Engineer: The target is a putative pre-16S rRNA nuclease from Erysipelotrichaceae.

Target sequence: MKKYLGLDLGSVTCGVSWSDTGFIAGTVKTIRFQPDDYDSALDQILMLCREMNPDQIVLGLPLLENGDAAERAQICMEFGKQLEQEAGIPVFLQDERNTTQESEAIMLDLDISRKHRKKKIDQLAAVAILQRYLDTQVK

Starting minibinder: MEELKRKVRERTKYVLRLIEEGRPVEEILGILHEGLREAFEAKREAGIDEEDWEEILARLRYGVLAVFALQ

A model of the two together, with the target as the first chain:
Amino acid sequence: MKKYLGLDLGSVTCGVSWSDTGFIAGTVKTIRFQPDDYDSALDQILMLCREMNPDQIVLGLPLLENGDAAERAQICMEFGKQLEQEAGIPVFLQDERNTTQESEAIMLDLDISRKHRKKKIDQLAAVAILQRYLDTQVK
Amino acid sequence: MEELKRKVRERTKYVLRLIEEGRPVEEILGILHEGLREAFEAKREAGIDEEDWEEILARLRYGVLAVFALQ
């Protein structure tokens, strides 16, 4: 079975998700680093890749709502290229428009407190990104 | 198709009950995995229009996210 690592790269955190079934995603952890220190983020993700040995990496692509690639999306595209080169593992970009909003809406629907929502959002977004990617794959 | 959509809605309600009962995450994820496998099998066998397919996937994804949101 193919193994998938999902990533939601932000400026200070990266949410990490995982699937070893190709059907369903789950949480792993949230990586933390100094603001915009993507070299540190990359080092930590490379360590995870050695530990978990994914067959594919799925990286969220934060497009603007109109589909344009602004600064955040360009940072993620460059990060994905570097990660693919250094890990030797294919990186696929997953359009993440509305995944954060979806995760937040679900937590509100479940009556989860604001404190807990802030705590969970990065992990849930990473799961949502990977799950949407898995849903598009041939089974 | 209406049968698959009904089954997915029922599975999601069941999953929410199991989460409230404090059942193991692995057990609940297994139930959602079976739901995804069944949905993909039905899609292969009969075809499903895009709107219905997106609704089915969204409901199963709701269940997955609920498991982790409520831990």

Analyst: Every structure and binding effect here is a computer prediction, not a measurement.

Engineer: The first trial mutates the binder's third helix with F68Q. What happens?

Analyst: Predicted affinity falls sharply. F68 lies against target G26 and T27, and its backbone hydrogen-bonds to target K120. With glutamine, the binder cannot be placed reliably. Glycine leaves a flat surface that a ring can cover, and a flexible, polar side chain is probably a poor substitute.

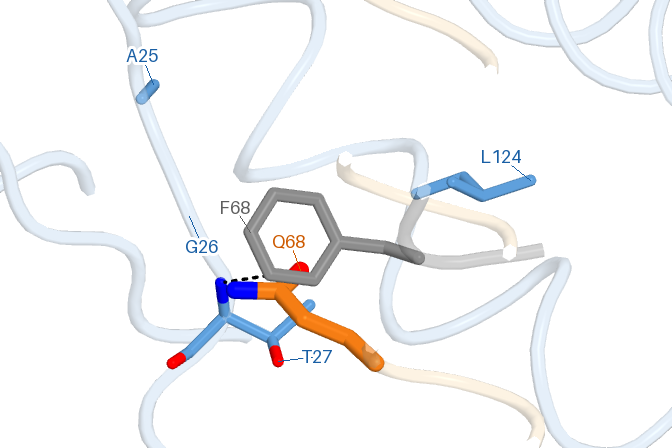
F68Q near target G26 and T27, with the old side chain gray, the new one orange and target residues blue. Each close-up shows one of several predicted models, with close polar atoms joined by dashes; only those that persist from model to model count as bonds in the text.

Engineer: What about H33T, R44E and R61N together?

Analyst: They are strongly disfavored by the calculation. In helix 2, H33 touches target T21 and F23, and R44 hydrogen-bonds to the backbone of target K139. In helix 3, R61 forms salt bridges with target E102 and D135. Asparagine cannot replace that charge, but the variant has no dependable pose and the blame cannot be divided.

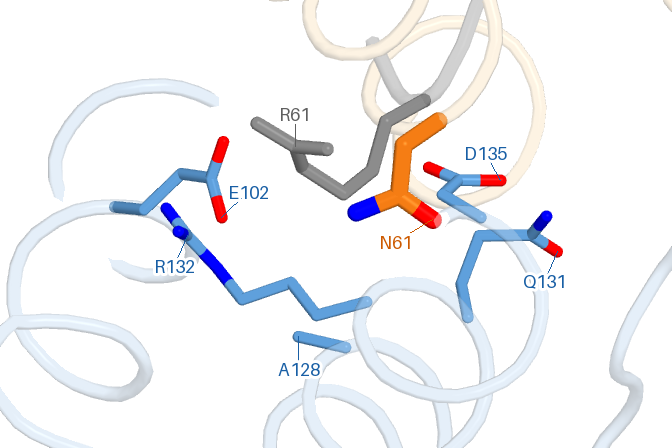
R61N, overlaid on the earlier pose, near target E102, R132 and D135.

Engineer: And L29Y, Y62M and A69M?

Analyst: That variant is predicted to bind far more weakly. Originally L29 meets target I24, A69 meets target L124, and Y62 rests on target I106 while hydrogen-bonding to D109. The new arrangement is uncertain. Added bulk at 29 and 69 could cause crowding, and methionine lacks the tyrosine hydroxyl.

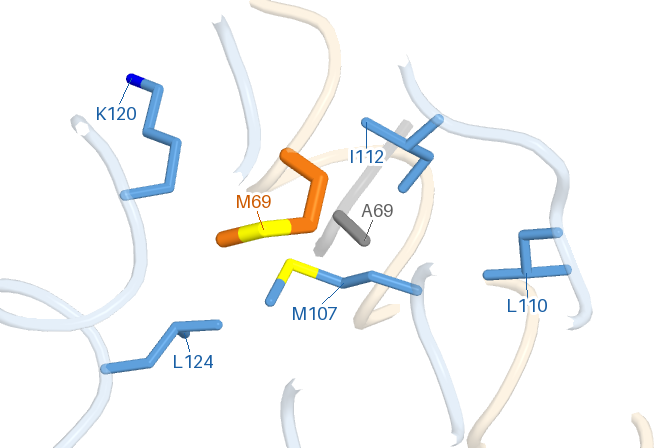
A69M near target L110, K120 and L124.

Engineer: How do R37V, F40M and R61G fare?

Analyst: The predicted effect is strongly negative. R37 and F40 both contact target F23, and F40 also reaches D135 and K139. No trustworthy complex emerges. Glycine removes the salt bridges at 61 and tends to destabilize helices, though any of the mutations could contribute.

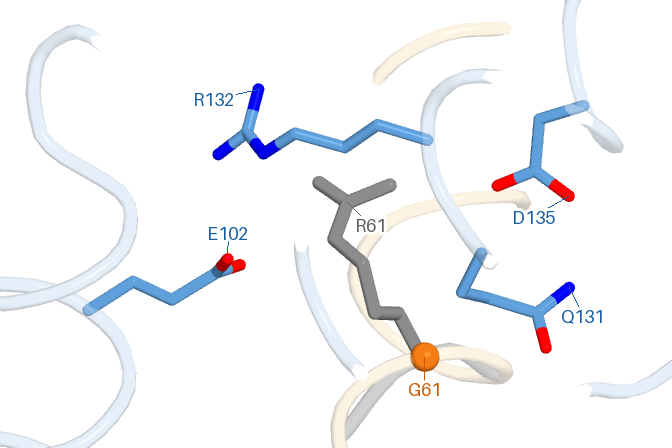
R61G, overlaid on the earlier pose, near target E102, Q131 and D135.

Engineer: What does R44G do alone?

Analyst: It is predicted to weaken binding greatly. The hydrogen bond to the backbone of target K139 disappears, and G44 makes no lasting contact. That bond seems too little to explain so much, so glycine may also loosen the end of helix 2.

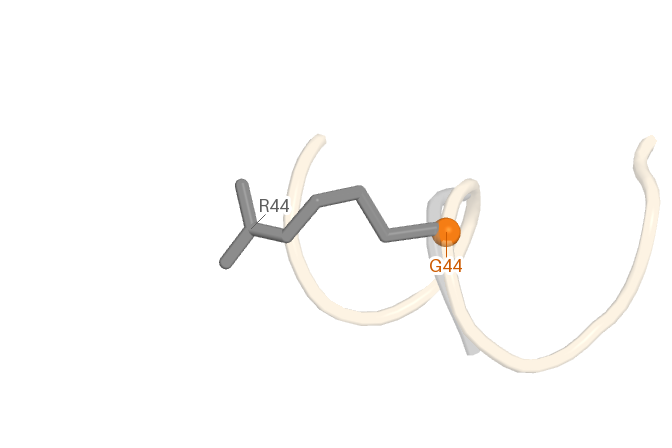
R44G, with the old binder overlaid on the new pose and no target residue close enough to draw.

Engineer: Suppose the mutation is F40K.

Analyst: Predicted affinity drops steeply. The phenylalanine touches target F23, D135 and K139, whereas lysine meets only V138. Target I24 also loses binder L36 and gains H33. A flexible, charged chain apparently cannot replace the contact between aromatic rings.

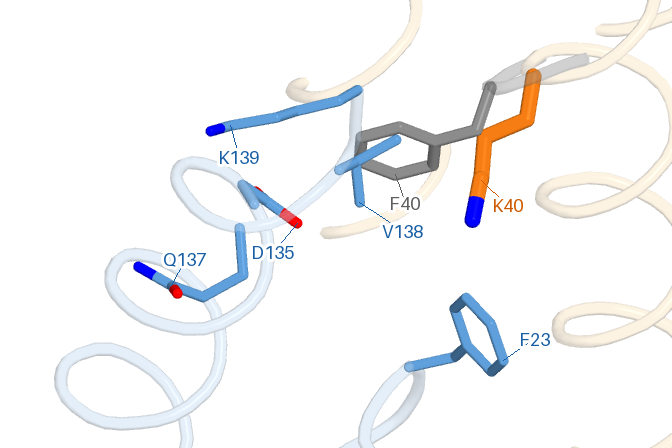
F40K among target F23, D135, V138 and K139.

Engineer: Next come R61W, L65V and A69F, all in helix 3.

Analyst: The calculation disfavors them heavily. L65 normally sits in a hydrophobic patch formed by target I106, L124, V127 and A128. Valine is shorter, tryptophan gives up the charge at 61, and phenylalanine needs more room beside target L124. These are only possible causes, since the pose is unresolved.

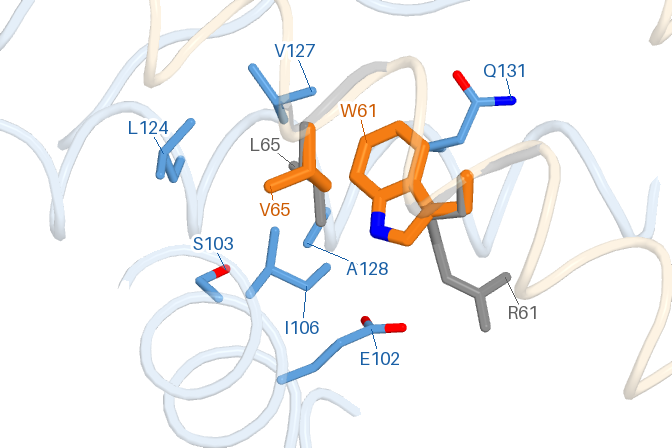
R61W and L65V, overlaid on the earlier pose, near target E102, I106, L124 and V127.

Engineer: What of F40L, R44N and Y62F?

Analyst: Much weaker binding is predicted, with no reliable docking. The mutations remove the ring beside target F23, shorten the side chain reaching K139, and delete the hydroxyl available to D109. Each looks modest, but their separate costs are unknown.

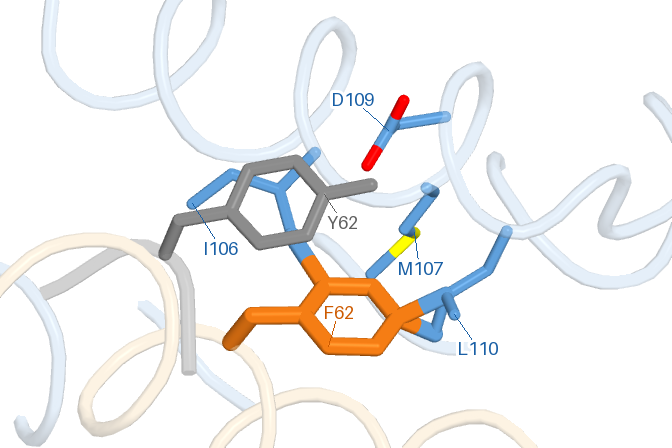
Y62F near target I106, D109 and L110.

Engineer: How about L36W, L57T and L65M?

Analyst: This variant is predicted to bind more tightly and becomes the running best. Like the leucine, W36 touches target F23 and I24, but it also reaches Q131 and hydrogen-bonds to D135. Tryptophan offers both a broad nonpolar face and an NH donor, which plausibly suits this mixed surface. T57 stays against target D135, while M65 gains target S103 and loses A128.

Elsewhere, binder W53 gains a hydrogen bond to the backbone of target D135, and binder E54 a salt bridge with target R132, while A69 leaves target L124. No single mutation can take the credit.

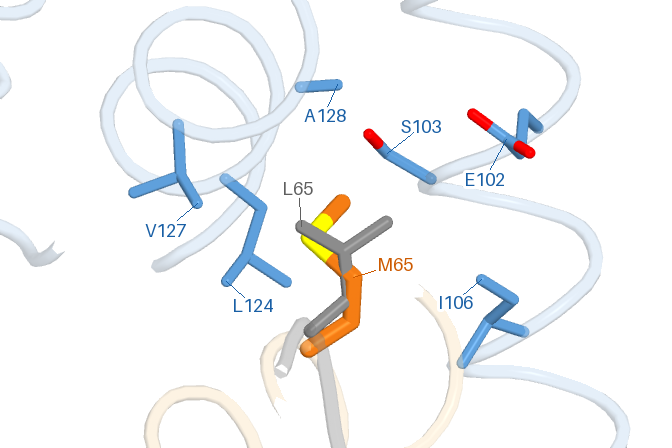
L65M among target S103, I106, L124 and V127.

Engineer: Building on that, what do F40V, K43R and F68Y give?

Analyst: A large fall in predicted affinity. Y68 keeps the phenylalanine's contacts with target G26, T27 and K120. R43 only grazes target V138 and K139, where the lysine had no stable partner. V40 trades target F23, D135 and K139 for V138, much as lysine did, making it the likeliest cause, though unproven.

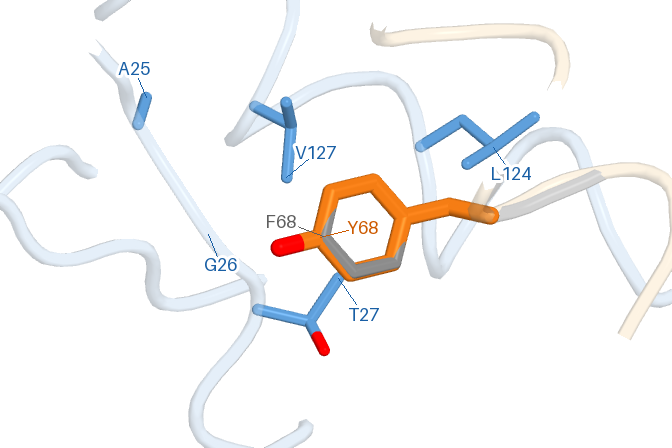
F68Y near target G26, T27 and L124.

Engineer: And the single mutation V64M?

Analyst: It is strongly disfavored by the calculation. Valine contacts target I24, while methionine turns to V127. Binder L29 also loses target I24, W36 loses F23, and F40 loses D135, as K43 and W53 pick up target V138. The longer side chain seems to push helix 2 out of position.

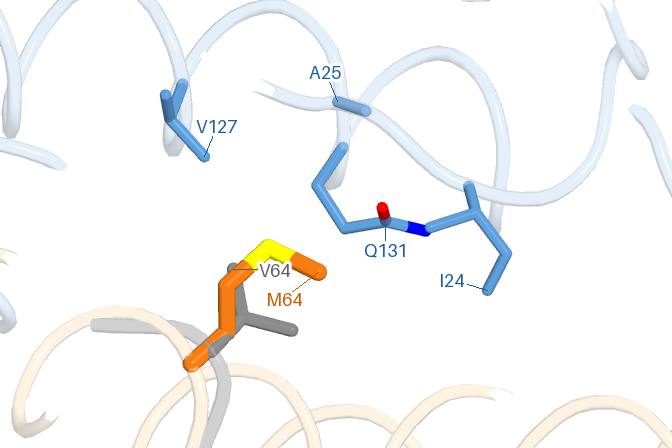
V64M near target I24, V127 and Q131.

Engineer: What follows from W36D, W53Q and R61I?

Analyst: Binding is predicted to weaken severely. All three original residues bond to target D135, through hydrogen bonds or a salt bridge. The variant's placement is unreliable, but aspartate at 36 would put a negative charge near that carboxylate, and isoleucine at 61 could not offset it.

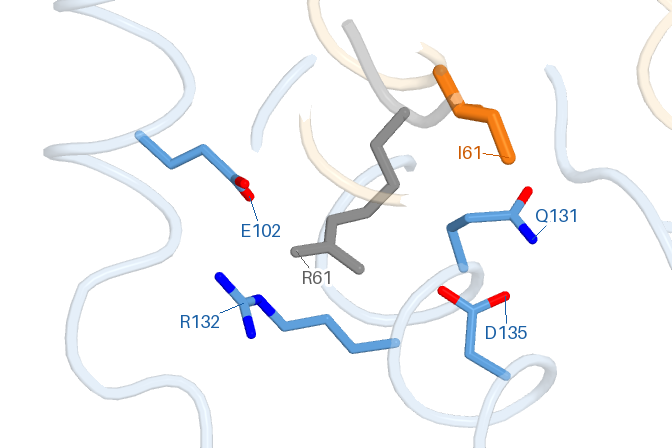
R61I, overlaid on the earlier pose, near target E102, R132 and D135.

Engineer: Take F40E, R61M and F68H.

Analyst: Their predicted effect is very negative, and no clear binding mode remains. Glutamate would replace the ring beside target F23 and D135 with an acid. Methionine keeps much of arginine's length without its charge, and histidine offers target G26 and T27 a smaller, more polar ring. Their effects cannot be separated.

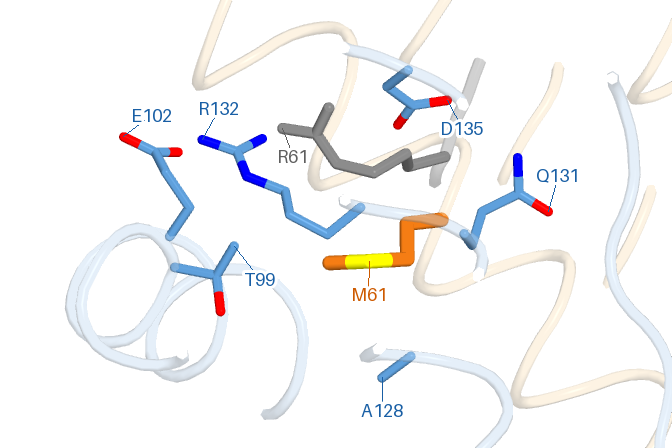
R61M near target E102, Q131 and D135.

Engineer: What if M65L restores the leucine?

Analyst: Predicted affinity rises, giving a new running best that retains W36 and T57. L65 keeps target I106, L124 and V127, gives up S103, and adds E102 and A128, although binder Y62 loses target L110. Branched leucine probably fills the patch better than flexible methionine. The earlier gain therefore seems to come from L36W, L57T or both.

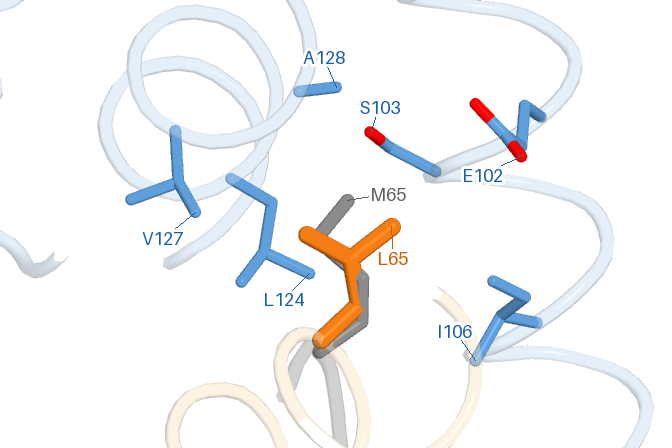
M65L among target I106, L124, V127 and A128.

Engineer: From there, how do L29M, R37H and V64E perform?

Analyst: The design is predicted to bind much more weakly. L29 and V64 both contact target I24, and R37 lies along F23. Burying glutamate against an isoleucine would be costly, but without a credible pose or separate mutations, that remains an inference.

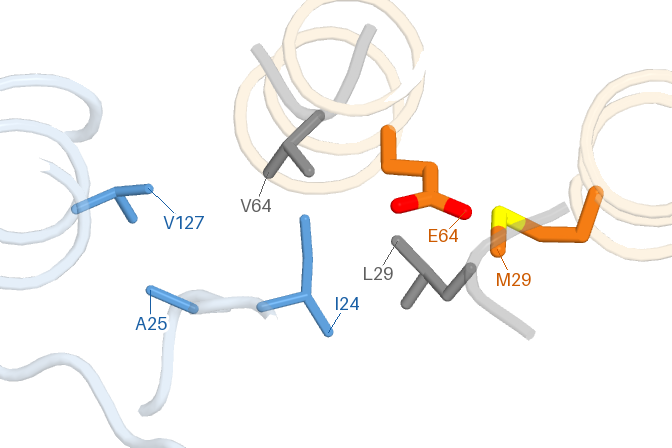
V64E and L29M near target I24, A25 and V127.

Engineer: And F40N, T57I and F68E?

Analyst: Predicted affinity plunges, and the binder's position becomes uncertain. Polar side chains replace the rings that cover target F23 and the G26 and T27 surface, while the residue beside target D135 loses its hydroxyl. Losing either ring alone has already been costly, so this says little about T57I.

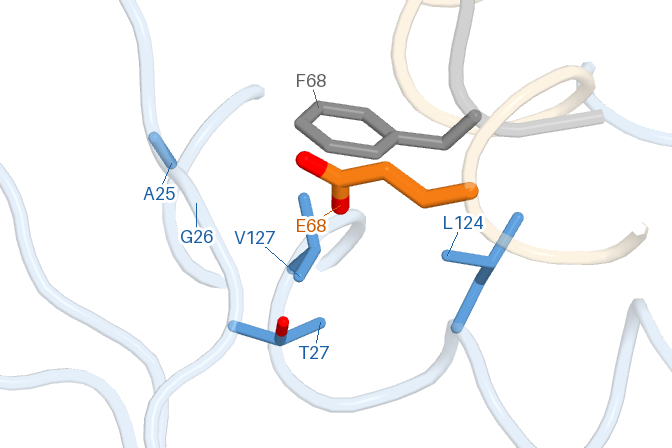
F68E near target G26, T27 and V127.

Engineer: What does L65V do by itself?

Analyst: It is predicted to weaken binding, though less drastically. Valine keeps target I106 and gains S103, but loses E102, L124, V127 and A128. Binder F68 picks up target L124 and Y62 regains L110, yet Q71 loses its backbone hydrogen bond to target K120, and binder E54 nears the like-charged target E102. Valine appears too short to span the patch.

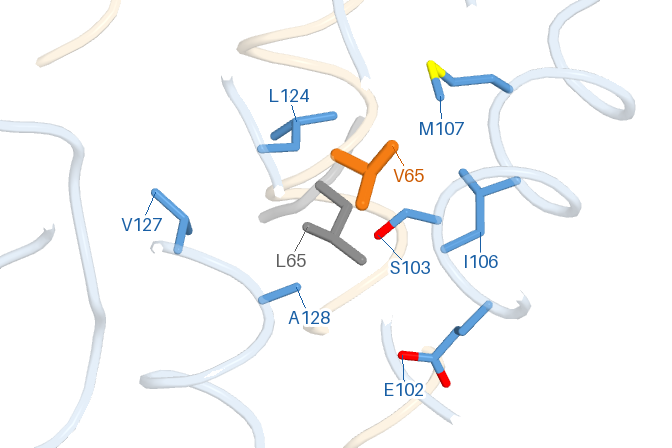
L65V near target S103, I106, L124 and V127.

Engineer: How does H33D compare with the running best?

Analyst: The calculation disfavors it by a wide margin. Histidine lies against target T21, F23 and I24, while aspartate keeps only a hydrogen bond to T21. New contacts, including binder L32 with target I24 and R44 with the backbone of target K139, do not compensate. Covering this largely nonpolar loop seems to matter more than adding a polar bond.

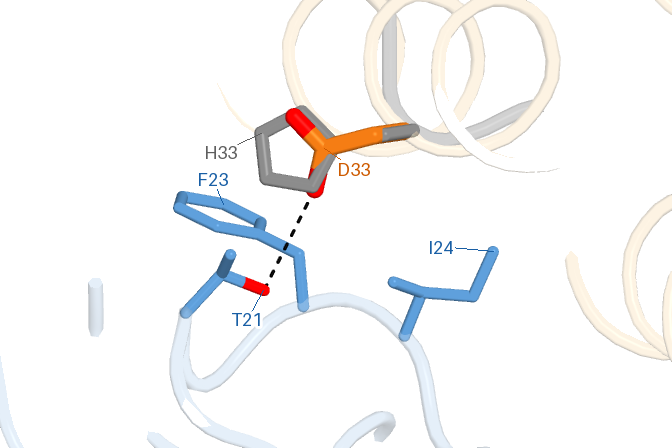
H33D beside target T21, F23 and I24.

Engineer: And F40M on its own?

Analyst: The predicted effect is large and negative. Methionine still touches target F23, but exchanges D135 and K139 for V138. Binder R37 loses target F23, while K43 and W53 gain target V138. Hydrophobicity alone is evidently insufficient, and the flat, rigid ring may be what holds this region in register.

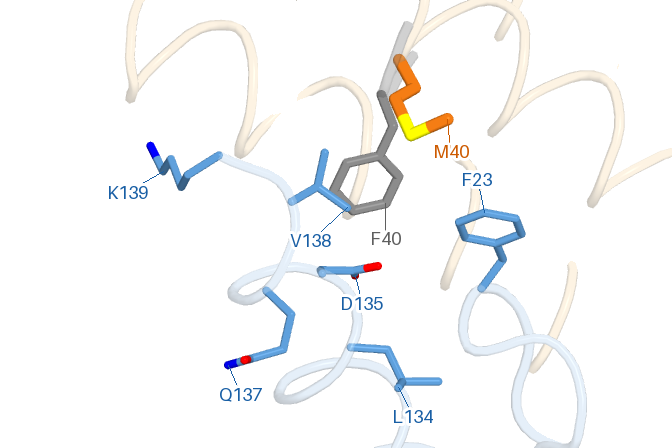
F40M among target F23, D135, V138 and K139.

Engineer: Which design comes out best overall?

Analyst: The one carrying just L36W and L57T, with leucine restored at 65. It is predicted to bind more tightly than the start, and its interface is modelled with confidence.

Final sequence: MEELKRKVRERTKYVLRLIEEGRPVEEILGILHEGWREAFEAKREAGIDEEDWEEITARLRYGVLAVFALQ

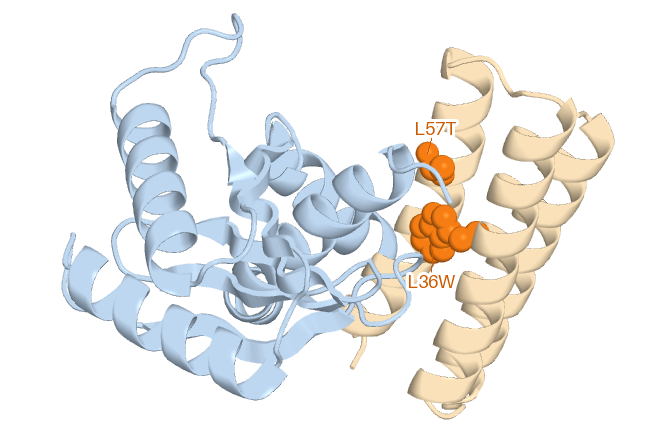
The final complex, with the target pale blue, the binder pale orange and side chains that differ from the start as orange spheres.

Engineer: So what does this target want from a binder?

Analyst: The predictions favor close coverage of the target's F23 and I24 loop, with rings at binder positions 33, 36 and 40, supported by L29, R37 and a compact V64. They favor leucine at 65 for the patch of target I106, L124, V127 and A128, and phenylalanine at 68 over target G26 and T27.

Around target D135, the favored design offers hydrogen bonds from W36 and W53, a small T57, and the positive charge of R61, which also pairs with target E102. Binder Y62 bonds to target D109. The evidence for these is less direct, because they only change in combinations.

The predictions argue against aspartate at 33, lysine or methionine at 40, glycine at 44, methionine at 64 and glutamine at 68. At 65, both shorter valine and more flexible methionine trail leucine, so a side chain's shape appears to matter here as well as its hydrophobicity.